Designing a minibinder against the methyltransferase RlmH

A protein surface that mixes oily side chains, charged groups and exposed loop backbone poses an awkward problem: a binder has to displace water from all of them and offer each something in return. This site on RlmH, the 23S rRNA (pseudouridine(1915)-N(3))-methyltransferase of Solidesulfovibrio, is such a surface. Every structure and binding effect described here is computed, and none is measured.

The target sequence is: MKPIRLYVIGAAKTPFFKDAAAHYLVALRRHLPAEEIVVRDGKAADAARRKDEEGKALLARLSPRDTVIVLDEHGRGLTSRELAAKVSACIEDPGRVPCFVIGGAYGLSQAVLDRADLTLSLCPGTLPHELARVVLYEQLYRAAAILAGAPYHH

The starting binder has 69 residues, with two helices joined by a loop: GSKSSLEEQIEDLRAMEREYSERFRDFRSGGYSEDDSDWSEEEVEEGYSDMIALLRDLIDFMEAKARAQ

Predicted complex (target, then binder):
Amino acid sequence: MKPIRLYVIGAAKTPFFKDAAAHYLVALRRHLPAEEIVVRDGKAADAARRKDEEGKALLARLSPRDTVIVLDEHGRGLTSRELAAKVSACIEDPGRVPCFVIGGAYGLSQAVLDRADLTLSLCPGTLPHELARVVLYEQLYRAAAILAGAPYHH
Amino acid sequence: GSKSSLEEQIEDLRAMEREYSERFRDFRSGGYSEDDSDWSEEEVEEGYSDMIALLRDLIDFMEAKARAQ
């Protein structure tokens, strides 16, 4: 089974958010194979150039067959059941890999947004970047528990 | 991190949990709604509920980590 791919920009800087994300990634991995892939922060001082550098690096890692799901505050909301169904459909197709993408501090380039097969919002409102990673991993753990027929535990 | 930095991060999470709890209360009473036409009522309700539960879990997690340090 091909792992779910979790593309993140830069290493987590806040130790406790890093630990929390790792906690939920371990929980997710009990149900589904998952791989975190860290893309380097853009080096340009200008926010637009930094996003472009990061976007190019992300896009270079993606296959045309990948199902690309980007996180954006203006994206669609999904219930836990809907998210589980989306993940299940990707996993059941051996030619596709679900790839979740979290932008850096400045967000995602338009090129990445244009590539996305689904633009997802995790909650009403705007999340700090490092918290968004924790929320995504917890939501995926919840979805994976649904797929496994297991009760969700905090 | 230092205890003051950790305590500050925990308080930021508590403030966020309170804000989400207030928004959820307003949403359920019909007095406040976010202008987001892409979200159904069920999706909004679950989003608030899940976020509040997660914030509470994170606060507990960080407090436990701080005590173990």

Each design is made from, and compared with, the best one so far, called the parent sequence.

The first design puts alanine in place of Ser29, leucine in place of Tyr48 and methionine in place of Phe61, and is predicted to improve binding. The starting binder has no reliable placement on the target, but this one settles into position. On its second helix, Leu48 rests against the target's Pro124 and Met61 against the target's His23, while Ala29, on the first helix, makes no lasting contact. The nonaromatic side chains may fit better than the rings they replace, though their effects cannot be separated. This becomes the parent sequence.

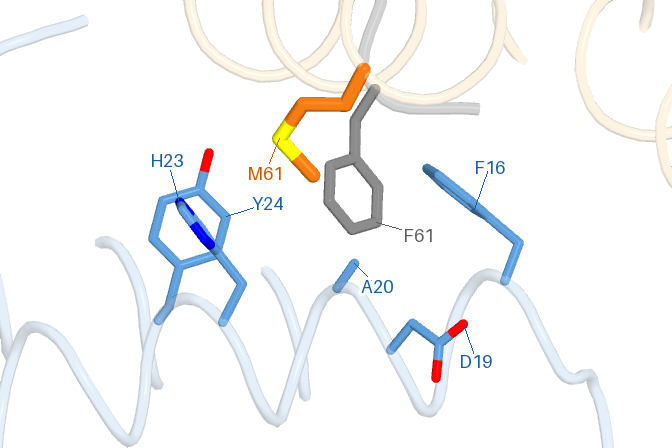
Methionine in place of Phe61 near the target's Phe16 and His23, with the old side chain gray, the new one orange and target residues blue. Dashes in these pictures mark polar contacts in a single prediction; some don't hold up in repeat predictions, and the text doesn't count them.

With asparagine in place of Arg23 and phenylalanine in place of Leu58, computed binding goes down. In the parent sequence, Arg23 lies against the target's Pro124, and Leu58 meets the target's Phe16 and Val134. A rigid ring may be too bulky for that second spot, but the design cannot be placed reliably enough to tell.

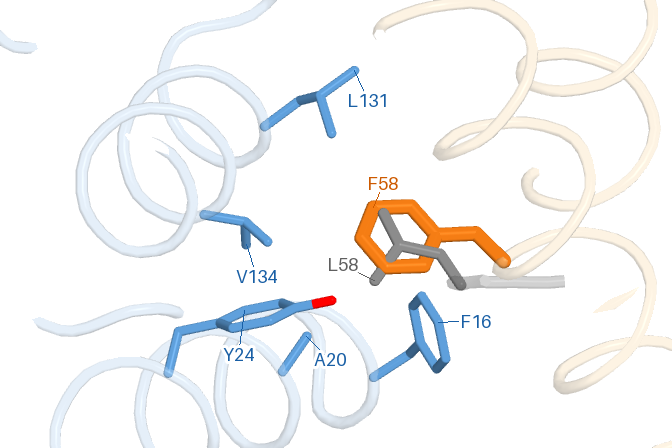
Phenylalanine in place of Leu58, with the target's Phe16, Leu131 and Val134.

Next come phenylalanine in place of Leu13, aspartate in place of Glu43 and lysine in place of Leu54. Predicted affinity falls, and the bound arrangement becomes uncertain. Leu13 normally touches the target's Phe17, and Leu54 nestles against the target's Tyr24, Val135 and Glu138. Even with that glutamate nearby, partly burying a lysine could cost more than it returns.

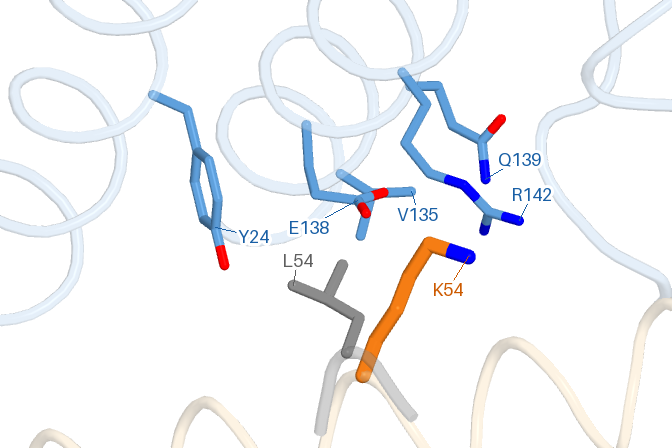
Lysine in place of Leu54 beside the target's Tyr24, Val135 and Glu138.

A design with alanine in place of Leu48, methionine in place of Leu54 and asparagine in place of Asp57 ranks worse. It has no dependable fit to inspect. Alanine probably cannot cover the target's Pro124 as leucine does, although the other substitutions could disturb contacts with the target's Val135 and His154.

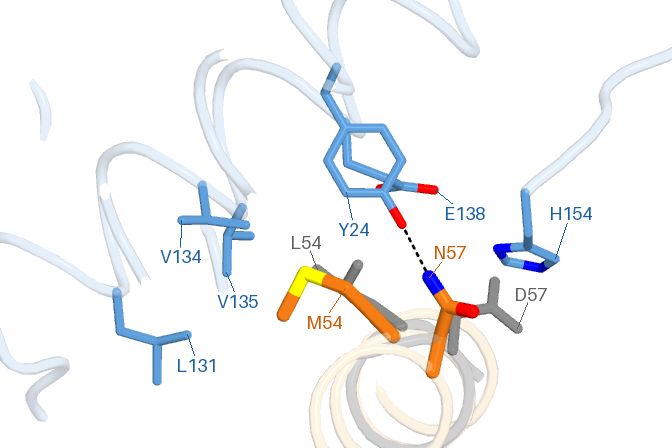
Methionine in place of Leu54 and asparagine in place of Asp57, with the target's Tyr24, Val135 and His154.

Putting glutamine in place of Arg23, arginine in place of Glu43 and valine in place of Met51 leaves computed binding about level. Glu43 sits near another negative charge, the target's Glu82. Arginine turns that into a salt bridge but approaches the target's positive Arg76. Meanwhile, the shorter Val51 keeps methionine's contact with the target's Cys123 and loses its Leu127 and Val135. Gains and losses may cancel, and the parent sequence stays.

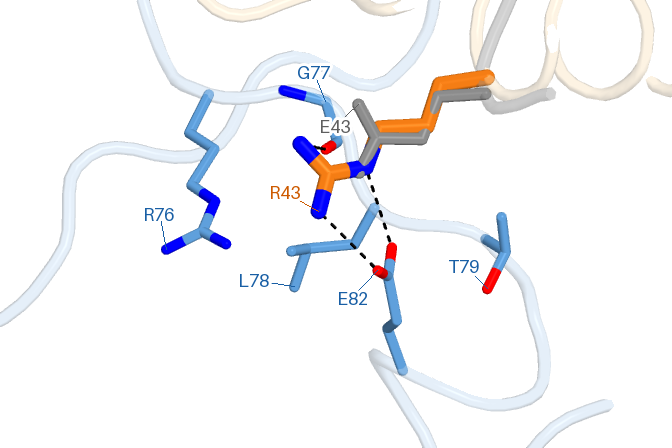
Arginine in place of Glu43 near the target's Arg76, Gly77 and Glu82.

Leucine in place of Arg23, proline in place of Glu43 and asparagine in place of Asp57 make little difference to predicted affinity. Pro43 removes the close pair of negative charges and leans on the target's Thr79, and Asn57 adds a hydrogen bond to the target's Tyr24. Perhaps offsetting this, position 23 lets go of the target's Pro124, and Met61 of the target's His23. These substitutions are not kept.

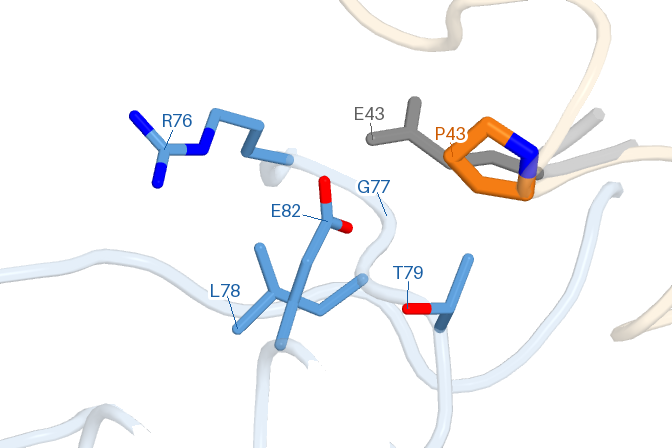
Proline in place of Glu43, with the target's Thr79 and Glu82.

The next design carries tyrosine in place of Arg23, methionine in place of Glu46 and proline in place of Leu54. It ranks far worse and yields no credible complex. Proline lacks the backbone hydrogen that holds a helix together. That may be tolerable at position 43, near the start of the second helix, yet disruptive at 54, in its middle, where leucine also supplies contact with the target.

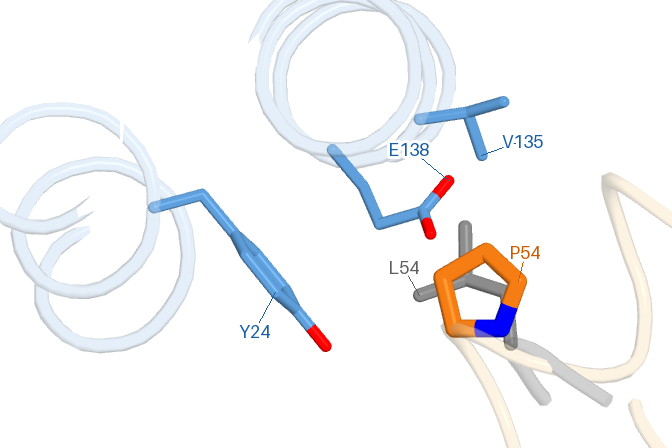
Proline in place of Leu54, with the target's Tyr24, Val135 and Glu138.

With serine in place of Asp50, tyrosine in place of Leu58 and arginine in place of Lys65, predicted affinity falls sharply. The binder's position is no longer well defined. In the parent sequence, Asp50 forms a salt bridge with the target's Arg142, and Lys65 with the target's Asp19. Serine gives up the charge needed for the former, and tyrosine may crowd the nonpolar spot that Leu58 fills.

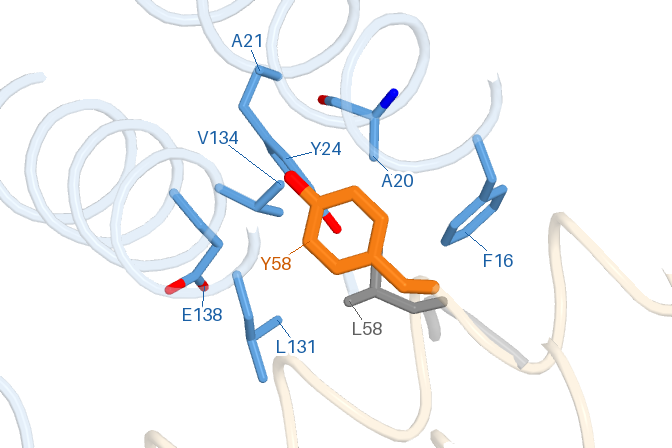
Tyrosine in place of Leu58, overlaid on the parent sequence's pose, near the target's Phe16, Tyr24 and Val134.

In the binder's loop, arginine in place of Tyr32 and tyrosine in place of Trp39 are predicted to impair binding. Tyr32 has no persistent partner, whereas Trp39 spreads across the target's Gly77 and its stretch from Ser121 to Pro124. Shrinking that broad ring is the likelier cause, though no trustworthy bound structure emerges to confirm it.

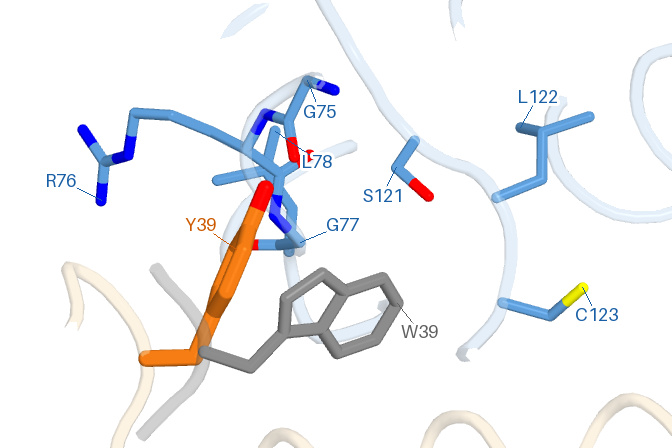
Tyrosine in place of Trp39, overlaid on the parent sequence's pose, with the target's Gly77, Ser121 and Cys123.

Methionine in place of Arg23, glutamate in place of Asp38 and methionine in place of Glu46 give a design that ranks about the same. Met23 and Met46 preserve contact with the target's Pro124 and Thr79, respectively, although Glu46's hydrogen bond to the backbone of the target's Ser80 disappears. Glu38 only grazes the target's Arg76 and Gly77. The largely similar packing may explain the tie, and the parent sequence is retained.

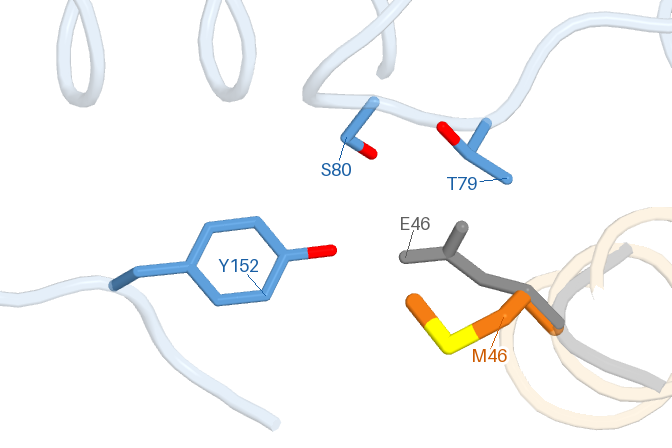
Methionine in place of Glu46 beside the target's Thr79 and Ser80.

Threonine in place of Gln9, alanine in place of Met16 and tryptophan in place of Tyr32 send computed binding down, leaving the placement in doubt. Gln9 merely brushes the target's Thr14 and Phe16, but Met16, further along the first helix, lies against the target's Pro128 and Leu131. Alanine is probably too short to do that job.

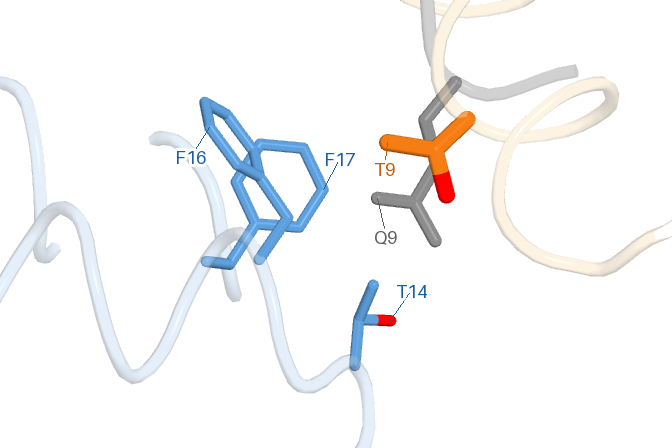
Threonine in place of Gln9, with the target's Thr14, Phe16 and Phe17.

Pairing serine in place of Gln9 with glutamate in place of Met16 also ranks worse. No convincing complex results. Glutamate has roughly methionine's reach, but it would bring a charge to the target's Pro128 and Leu131, which offer nothing to compensate for lost water.

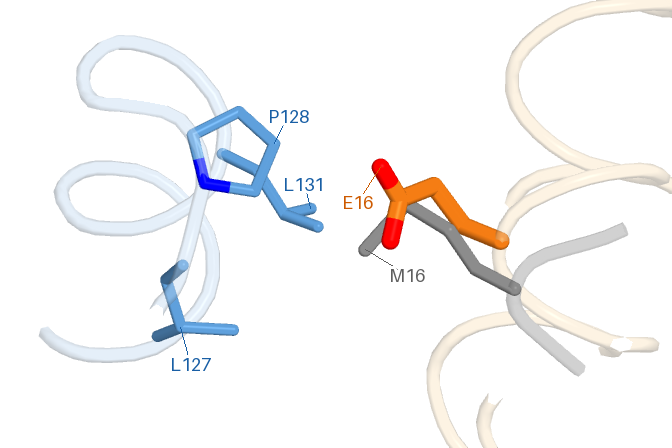
Glutamate in place of Met16 near the target's Leu127, Pro128 and Leu131.

With histidine in place of Met16, glutamine in place of Glu46 and isoleucine in place of Leu54, predicted affinity falls. The new contacts cannot be read with confidence. Histidine may be too polar for methionine's spot, and isoleucine, which branches closer to the backbone, may not reproduce leucine's fit against the target's Tyr24 and Val135.

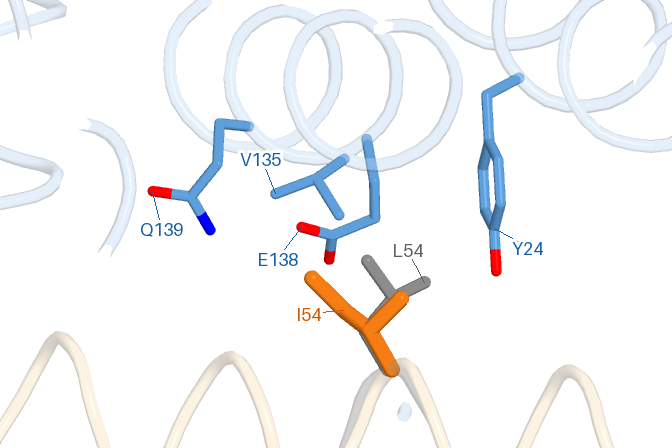
Isoleucine in place of Leu54, with the target's Tyr24, Val135 and Glu138.

Tyrosine in place of Gln9, phenylalanine in place of Leu48 and glutamine in place of Asp57 are together predicted to impair binding. All are larger than the residues they replace, so crowding is plausible where Leu48 meets the target's Pro124 or Asp57 meets its His154. Without a settled bound structure, the cause remains open.

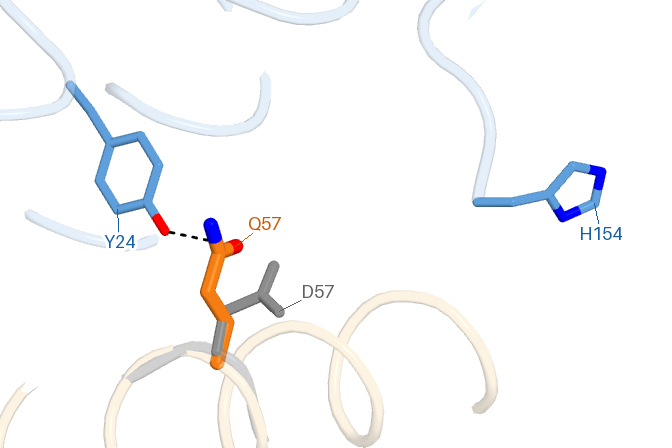
Glutamine in place of Asp57 beside the target's Tyr24 and His154.

Back in the loop, the next design has phenylalanine in place of Asp36 and asparagine in place of Asp38. Computed binding goes up by a large margin. Neither aspartate holds a steady contact, but Phe36 now lies on the target's Pro124, a pairing that suits an aromatic ring. Asn38 hydrogen bonds to the backbone of the target's His74, touches its Gly75 and bonds backbone to backbone with its Gly77. Either substitution, or both, may account for the gain by fastening the loop to the target, and both enter the parent sequence.

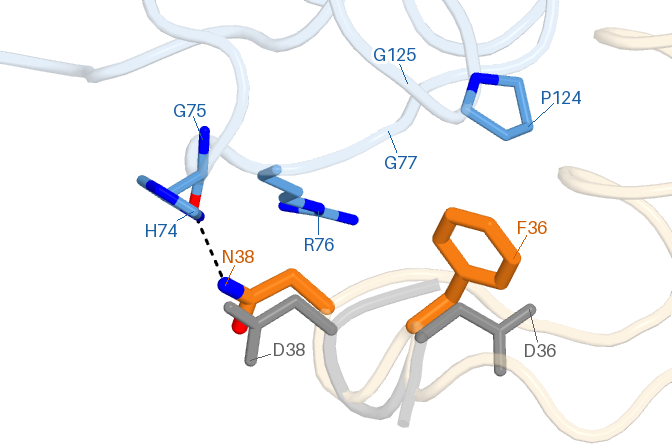
Phenylalanine in place of Asp36 and asparagine in place of Asp38, with the target's His74, Gly77 and Pro124.

With serine in place of Gln9, glutamine in place of Glu43 and valine in place of Met62, predicted affinity rises. Where Glu43 faces the like charge of the target's Glu82, neutral Gln43 hydrogen bonds to it and to the backbone of the target's Gly77. Ser9 remains peripheral, and Val62 keeps methionine's contact with the target's Phe16. Glutamine is an appealing explanation, but it is not tested alone, and the ties with arginine and proline suggest that removing the negative charge may not be enough. All three substitutions are kept.

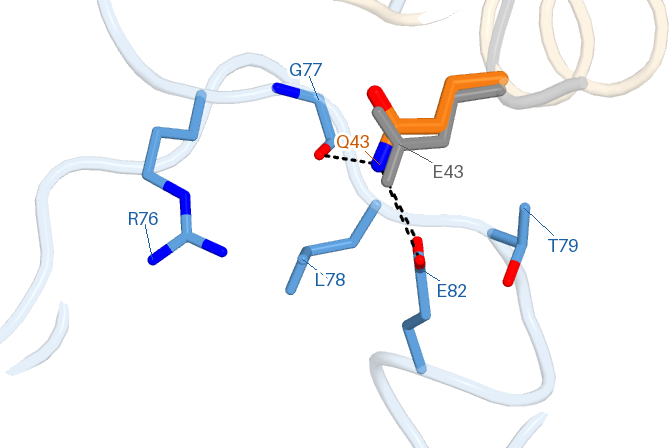
Glutamine in place of Glu43 near the target's Gly77, Leu78 and Glu82.

This last design is the best overall, ranking far better than the start, with a confidently predicted interface. It carries Ser9, Ala29, Phe36, Asn38, Gln43, Leu48, Met61 and Val62.

Its sequence is: GSKSSLEESIEDLRAMEREYSERFRDFRAGGYSEDFSNWSEEQVEEGLSDMIALLRDLIDMVEAKARAQ

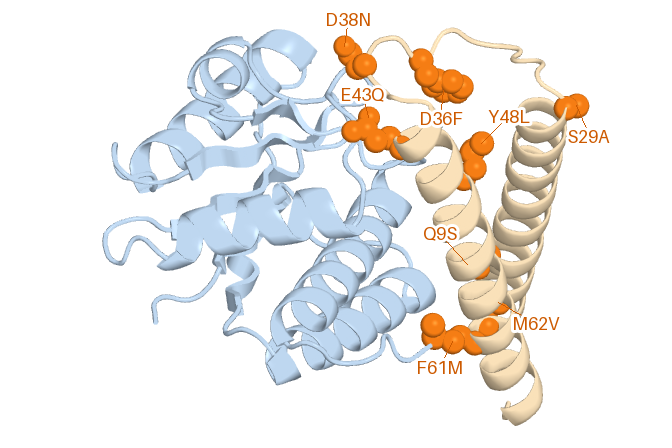
The whole final complex, with the target pale blue, the binder pale orange and side chains that differ from the start as orange spheres.

Against the target's helices, the predictions favor nonpolar, nonaromatic side chains. The binder's Leu13, Leu58, Met61 and Val62 gather around the target's Phe16, Met16 covers the target's Pro128 and Leu131, and Met51 and Leu54 meet the target's Val135. The target's loop around Pro124 accommodates rings, namely the binder's Tyr20, Phe36 and Trp39, supported by Val44 and Leu48. Along the target's stretch from His74 to Glu82, the favored partners form hydrogen bonds: the binder's neutral Asn38 and Gln43, together with Glu46. Farther along the second helix, Lys65 pairs with the target's Asp19.

Because the substitutions come in groups, the things to avoid are inferences. The predictions disfavor designs that replace the binder's Leu54, put a ring at 58, make 16 small or polar, shrink Trp39, or move to a much smaller or larger side chain than leucine at 48.